The target is a DUF2147 domain-containing protein: MTTTLSMGAGRTGLAALAALLILGAGPASADPAGQWTTPKARVKISDCGGGLCATVIALNEPNDADGQPKVDRNNPDKAKQNRPIIGLSILTGMKPSGDQWLGRIYNPEDGRTYKAYVTEQGGALKVQGCALGGLVCKTQVWKRG

The starting antibody Fv, numbered sequentially along each chain, is: VH: QVQLQQSGADLVRPGASVKLSCTASGFTLTSYAMHWVKQRPEQGLEWIGRIRPSSGATKYAPKFQDKATLTADTSSNTAYLQLSSLTSEDTAVYYCGRESKAISWGQGTTLTVSS VL: DIVMTQSQKLMSTSVGDRVSITCKASQIILILVAWYQQKPGQSPKPLIYLASSRHTGVPDRFTGSGSGTDFTLTINNVQSDDLADYFCLQNFDDPLTFGAGTKLELK

Co-folded model of the target and the binder:
Amino acid sequence: MTTTLSMGAGRTGLAALAALLILGAGPASADPAGQWTTPKARVKISDCGGGLCATVIALNEPNDADGQPKVDRNNPDKAKQNRPIIGLSILTGMKPSGDQWLGRIYNPEDGRTYKAYVTEQGGALKVQGCALGGLVCKTQVWKRG
Amino acid sequence: QVQLQQSGADLVRPGASVKLSCTASGFTLTSYAMHWVKQRPEQGLEWIGRIRPSSGATKYAPKFQDKATLTADTSSNTAYLQLSSLTSEDTAVYYCGRESKAISWGQGTTLTVSS
Amino acid sequence: DIVMTQSQKLMSTSVGDRVSITCKASQIILILVAWYQQKPGQSPKPLIYLASSRHTGVPDRFTGSGSGTDFTLTINNVQSDDLADYFCLQNFDDPLTFGAGTKLELK
Repeated sequence: MTTTLSMGAGRTGLAALAALLILGAGPASADPAGQWTTPKARVKISDCGGGLCATVIALNEPNDADGQPKVDRNNPDKAKQNRPIIGLSILTGMKPSGDQWLGRIYNPEDGRTYKAYVTEQGGALKVQGCALGGLVCKTQVWKRG
Repeated sequence: QVQLQQSGADLVRPGASVKLSCTASGFTLTSYAMHWVKQRPEQGLEWIGRIRPSSGATKYAPKFQDKATLTADTSSNTAYLQLSSLTSEDTAVYYCGRESKAISWGQGTTLTVSS
Repeated sequence: DIVMTQSQKLMSTSVGDRVSITCKASQIILILVAWYQQKPGQSPKPLIYLASSRHTGVPDRFTGSGSGTDFTLTINNVQSDDLADYFCLQNFDDPLTFGAGTKLELK
């Protein structure tokens, strides 16, 4: 079941006037804000300027082999290599586009940023990161909670 | 400069309604969630609710569900808090706040409800 | 609702000291805690978000720590300008809830 997202959560005409004044939900897609479980982490999607961001709030494996908190050591910018993974925004600039959300997803394992396509489906998020040229895409399913 | 300019102090009678405003400068409301809180000296800070102006989606704390209405006018870059059926318990300072990583608050509006 | 408890209501200190203000959540909230400073007659100002990240413009002498349920705001080298109320806020679950505050005063 695909929600065709347009103006207003309200489906009724007069409620649309009230909704525009009171709540006005239902335009774009389902709201991905909130907490989500990824394969390796728990993230919170929230407003962060210029769209929505997913920030790492917990890791399944929070420490490296030396027992130290994991850091962003594969970042191409050496000044960022010592920043903790917990607290890092890995998905940024998420804006509605049709029935999905488009943004950027950063992968700390390879230090690269990809175009992100995010779709809400049945209480889950399908998060797809694609390399330039569109030939390679990787997909994760994030579960609400 | 990022700023939230709130409407001035207001003195109102019990039973009335009031609409408090919060105008943003230096950023566009549609890029952030906006929060409202109530502060009283003996009760501290209480969260009223949040609105996402890009969609108009709202969430309220249960105790404010029938008291408060959050709206936003994106053309004027202004968020609003409407309080209905005012009583002396509504006397407080009210803050609006922009959520990015942290919530940054406006200067506050003092509301006094007195007969 | 998540209760945020600050057991210290009032703390007295001297310029140059190190002060630690604590906040305890009634359930696990991971790192979703912010710390605020509020001076008399002013709005709250953000100091720390995500338990340990400094908000823009906040001096290094303010540090936050903790995860789970126990959180600490540490002020190193206390300055006279640090006279204020300090409180925590959880943004883990709605409704957002605040600690009752810890007033820091200088002797």

Every structure and binding outcome here is a computed prediction, with no experimental measurement behind it.

The first mutant is heavy-chain Y32R+S55V+E99K. Y32 rests against target G49, S55 has no consistent partner, and E99 grazes target S46 and D47. I'd call this combination a heavy loser for predicted binding. The antibody no longer settles into a reliable pose, and no one substitution can take the blame. The starting design remains the baseline.

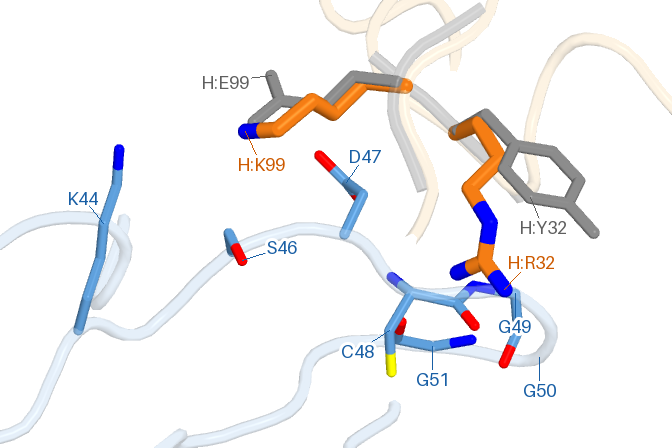
Heavy-chain E99K+Y32R is overlaid on the baseline pose near target S46, D47 and G49, with old side chains gray, new ones orange and target residues blue. Throughout, dashed lines are the polar contacts of just the one model drawn; the text counts only contacts that most of the models share.

Heavy-chain S55H changes only that serine, which makes no lasting contact with the target. It is a large predicted loss for binding. No dependable complex emerges, and the contacts do not explain why this CDR-H2 position matters.

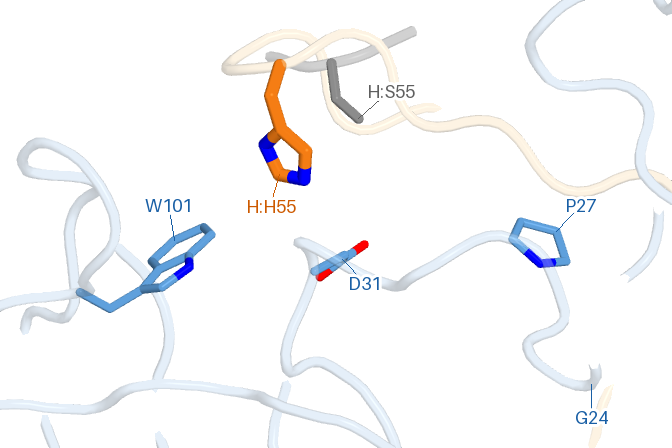
Heavy-chain S55H is shown with target G24, P27, D31 and W101.

Next, heavy-chain I51L+S100Y joins light-chain L50S. I51 has no steady target partner, S100 brushes target D47, C48 and G49, and L50 just reaches target T55 and G87. With these substitutions, the binder is expected to hold the target far less firmly. Its placement becomes uncertain, and this mutant cannot separate their effects.

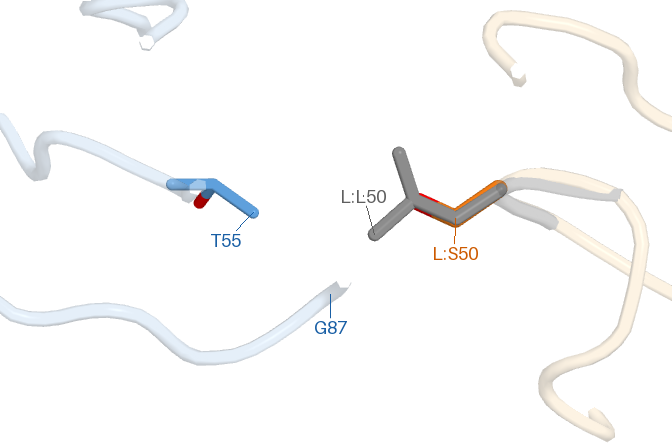
Light-chain L50S is overlaid on the baseline pose beside target T55 and G87.

Light-chain F92V replaces a CDR-L3 phenylalanine that lies against target Q35 and hydrogen-bonds to it through the backbone. In the prediction, F92V appears to impair binding severely. There is no trustworthy pose to inspect, but valine keeps the same backbone groups, so the missing ring surface is the likelier cause.

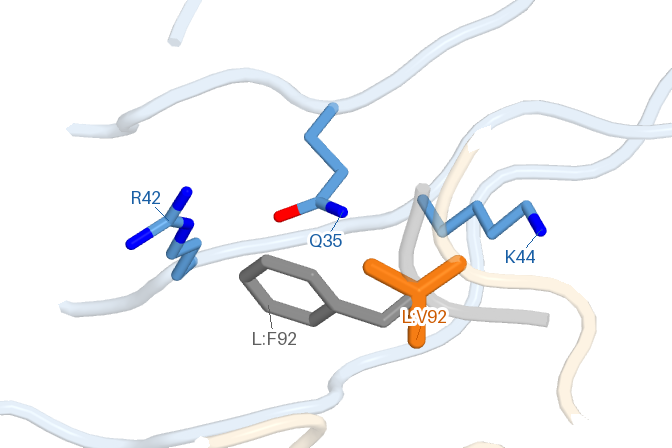
Light-chain F92V is shown with target Q35, R42 and K44.

Light-chain L32D puts an acid in CDR-L1, where leucine packs against target K44 and I57. For modelled binding, L32D is strongly detrimental. One might expect a salt bridge to the lysine, but no convincing complex forms. The site probably needs nonpolar contact with the isoleucine and the lysine's hydrocarbon stem.

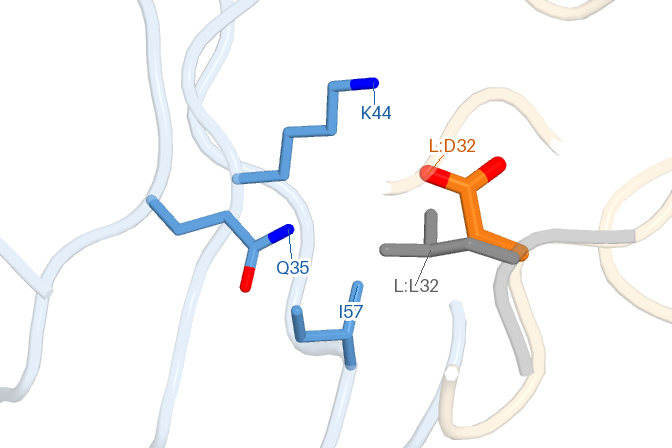
Light-chain L32D is overlaid on the baseline pose near target Q35, K44 and I57.

Heavy-chain A33F enlarges a CDR-H1 alanine that touches target D47 and offers it a backbone hydrogen bond. I'd call A33F a loser for predicted binding, by a wide margin. The binding mode is left unresolved, perhaps because a rigid ring cannot fit while the backbone stays close to D47.

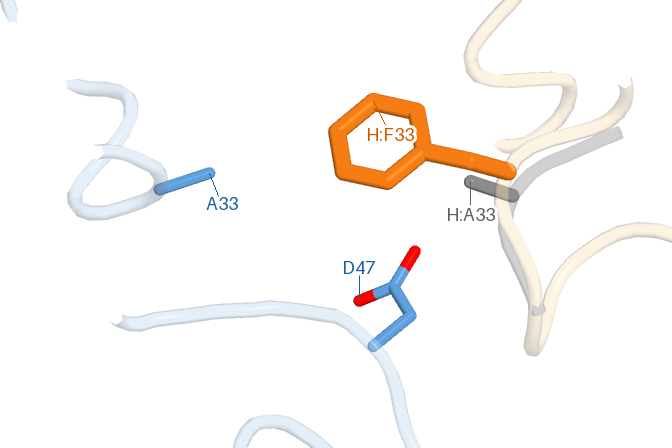
Heavy-chain A33F is shown with target A33 and D47.

Light-chain L50V shortens the CDR-L2 leucine that skims target T55 and G87. It is a major loss for computed binding. No reliable pose remains, a surprise for so light a contact. Leucine's reach or shape may matter to the target or to neighboring antibody loops.

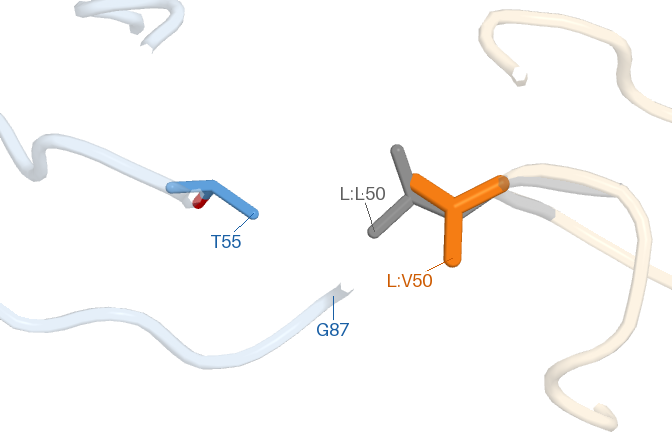
Light-chain L50V is overlaid on the baseline pose next to target T55 and G87.

Heavy-chain A33V+A57L comes together with light-chain F92T. A33 engages target D47, A57 grazes target A25, and F92 covers target Q35. With this set, the modelled binder holds the target much less firmly. Its contacts cannot be assigned. Losing the ring could suffice, as F92V suggests, though the other substitutions may contribute.

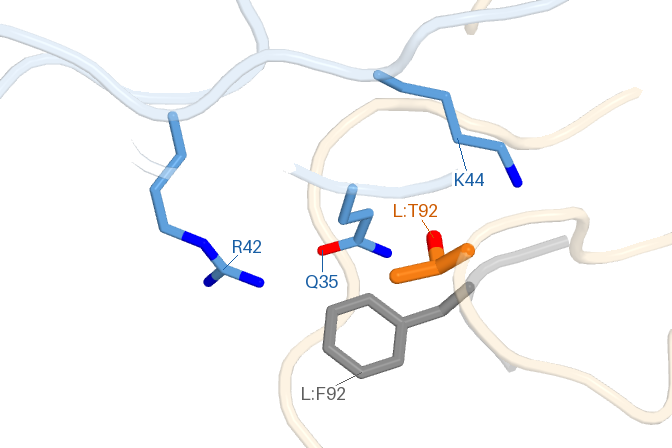
Light-chain F92T is shown with target Q35, R42 and K44.

Light-chain L50S now stands alone, removing the leucine beside target T55 and G87. It appears to impair predicted binding greatly. Again the complex is poorly defined, so this substitution could account for the earlier triple mutant containing it. Neither serine nor the nonpolar valine replaces leucine, which suggests that size and shape count here.

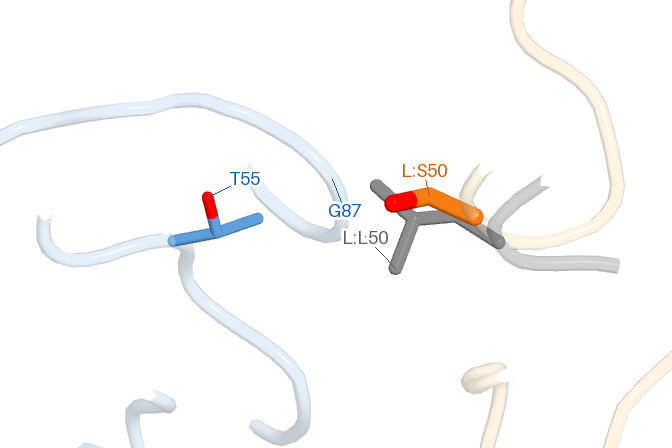
Light-chain L50S is shown with target T55 and G87.

Heavy-chain Y32H exchanges the CDR-H1 tyrosine resting on target G49 for a smaller ring. For predicted binding, Y32H is beneficial, and it enters the baseline. The pose shifts: histidine only brushes target D47 and G49, while heavy-chain E99 comes close to the like-charged D47. These contacts do not explain the gain, though the smaller ring may let the antibody seat differently.

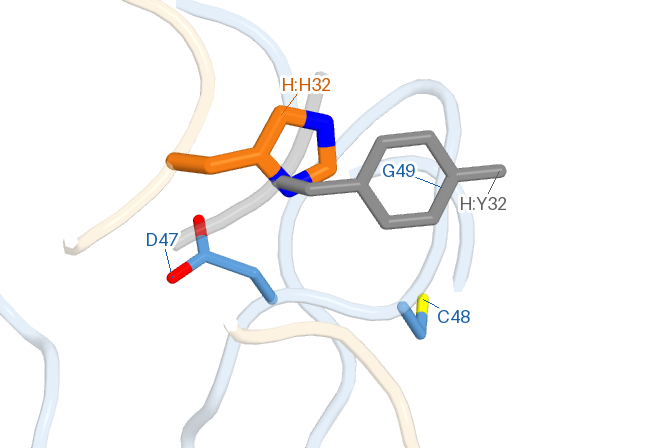
Heavy-chain Y32H is shown with target D47, C48 and G49.

On this baseline, heavy-chain A33E+S100D is combined with light-chain N91D. The backbones of A33 and N91 hydrogen-bond to target D47 and K44, respectively, and S100 bonds to the backbone of target G49. I'd call the trio a big winner for predicted binding, and all three are carried forward. Those hydrogen bonds persist, while D100 adds packing against target C48 and D91 forms a salt bridge with K44. Either addition might outweigh placing E33 near the negative D47, but neither is tested alone.

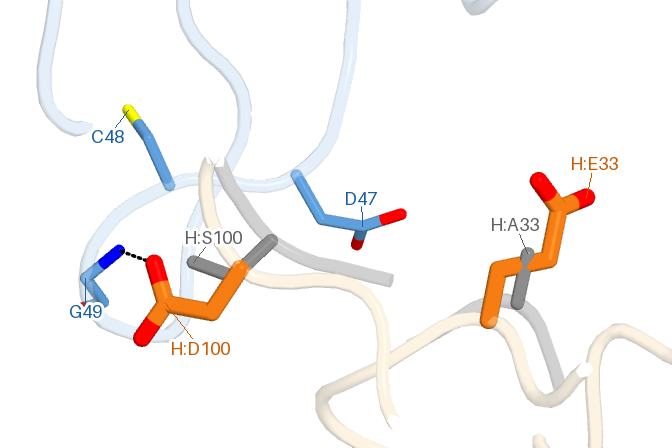
Heavy-chain S100D+A33E is shown with target D47, C48 and G49.

Heavy-chain E33G strips the side chain from the glutamate, which sits near target D47 and bonds to it through the backbone. E33G is roughly binding-neutral in the prediction, so the baseline keeps E33. The backbone bond survives, and heavy-chain S31 and E99 gain packing against target G50 and D47, respectively. The glutamate side chain therefore seems dispensable, and is unlikely to have driven the preceding gain.

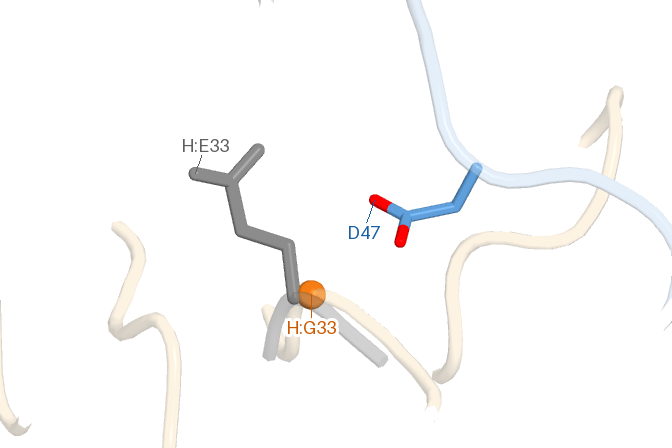
Heavy-chain E33G is shown with target D47.

Light-chain L30E introduces a charge where a CDR-L1 leucine lies against target I57 and A58. With L30E, the binder is predicted to hold the target far less firmly. Yet glutamate retains both neighbors and adds a salt bridge to target R42. The cost of drawing a carboxylate out of water onto a nonpolar patch probably exceeds what the bridge repays.

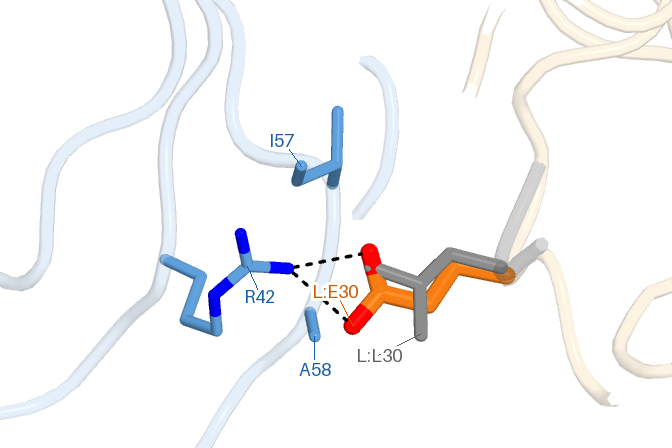
Light-chain L30E is shown with target R42, I57 and A58.

Light-chain L30P replaces the same leucine on target I57 and A58 with proline. It appears to impair modelled binding sharply. No credible pose is found. Although nonpolar, proline has less reach and constrains the backbone, so it may both uncover the patch and distort the loop.

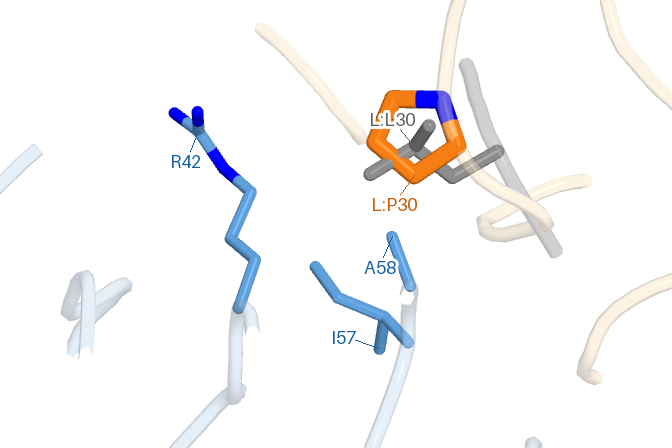
Light-chain L30P is shown with target R42, I57 and A58.

Heavy-chain H32Y+K101T is paired with light-chain L30I. H32 grazes target D47 and G50, K101 touches target C48 and bonds backbone to backbone with D47, and L30 covers target I57 and A58. For computed binding, the combination is highly detrimental. Y32 packs against target G50 and bonds to its backbone, and heavy-chain S31 also meets G50. T101 keeps the backbone bond but loses C48, I30 trades A58 for target R42, and light-chain I31 leaves target I86. Lost packing may outweigh the additions, but the mutant also reverses Y32H, so the cause is unresolved.

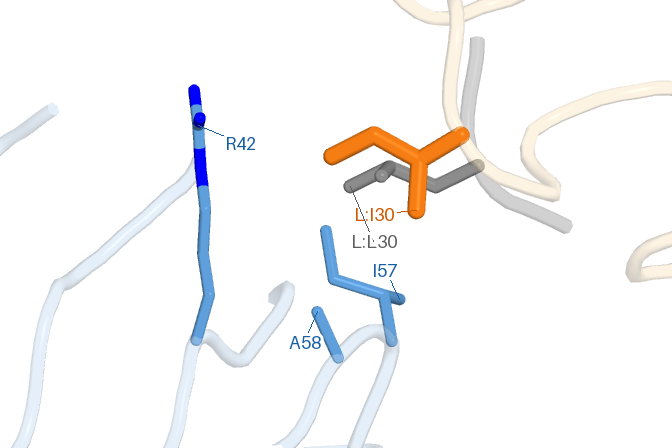
Light-chain L30I is shown with target R42, I57 and A58.

Heavy-chain E99N substitutes a shorter, neutral amide for the CDR-H3 acid near target D47. I'd call E99N a winner for predicted binding, and it joins the baseline. Asparagine nestles against D47 and hydrogen-bonds to it, plausibly turning a repulsion into an attraction.

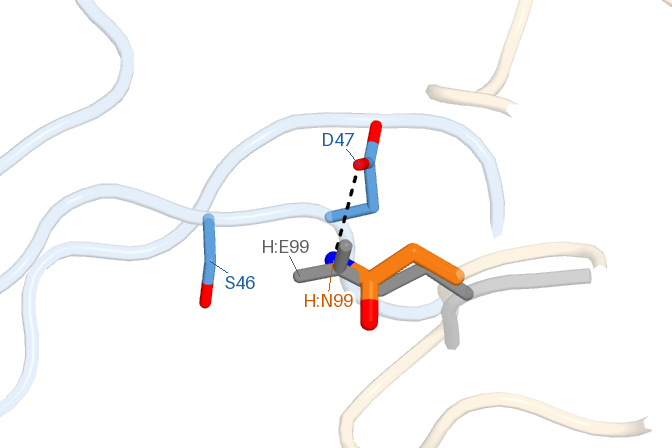
Heavy-chain E99N is shown with target S46 and D47.

Light-chain D91E lengthens the CDR-L3 acid that holds target K44 by a salt bridge and a backbone hydrogen bond. D91E is computed to be about binding-neutral, and D91 stays. The backbone bond remains while the salt bridge disappears, suggesting that the bridge itself is not essential, though a nearby negative charge might still help.

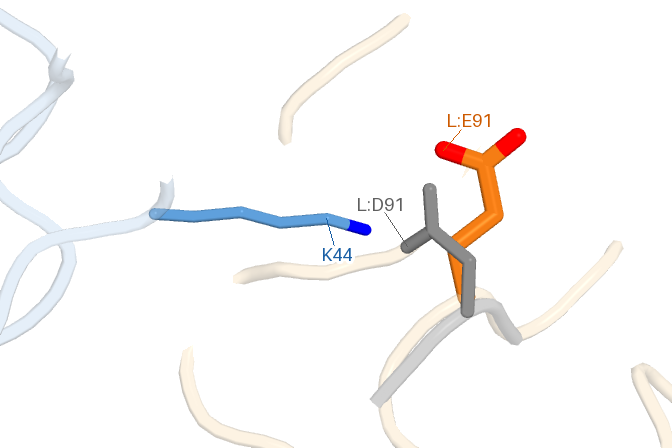
Light-chain D91E is shown with target K44.

The best design overall carries heavy-chain Y32H+A33E+E99N+S100D and light-chain N91D. It has a confidently modelled interface and is predicted to bind far better than the starting design.

Its sequence is: VH: QVQLQQSGADLVRPGASVKLSCTASGFTLTSHEMHWVKQRPEQGLEWIGRIRPSSGATKYAPKFQDKATLTADTSSNTAYLQLSSLTSEDTAVYYCGRNDKAISWGQGTTLTVSS VL: DIVMTQSQKLMSTSVGDRVSITCKASQIILILVAWYQQKPGQSPKPLIYLASSRHTGVPDRFTGSGSGTDFTLTINNVQSDDLADYFCLQDFDDPLTFGAGTKLELK

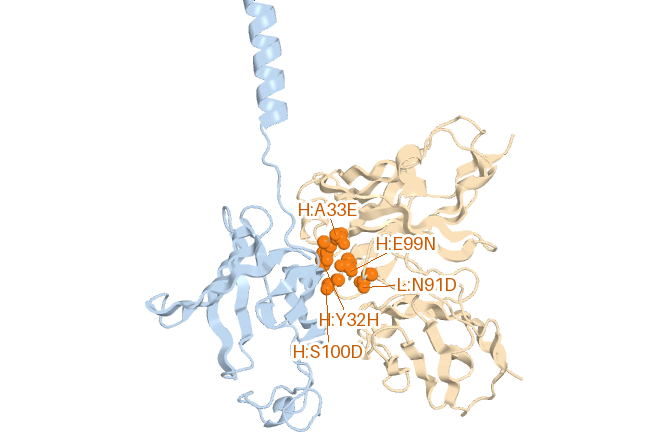
The whole final complex shows the target in pale blue and the binder in pale orange, with side chains that differ from the start as orange spheres.

For this target, the predictions favor a heavy chain organized around target D47. Heavy-chain R52 supplies a positive charge for target D31 and D47, N99 supplies a neutral hydrogen-bonding partner, and positions 33 and 101 engage D47 through their backbones. Histidine is preferred to tyrosine at heavy-chain 32. Heavy-chain D100, against target C48 and G49, and an acid at light-chain 91, near target K44, belong to the favored combination, although their separate contributions are unknown.

On the light chain, the predictions favor nonpolar packing: L30, I31 and L32 around target I57, the F92 ring against target Q35, and leucine at position 50. They disfavor acids at light-chain 30 and 32, even when a salt bridge is on offer, as well as proline at 30 and smaller side chains at 50 and 92. On the heavy chain, they argue against phenylalanine at 33, histidine at 55 and glutamate at 99.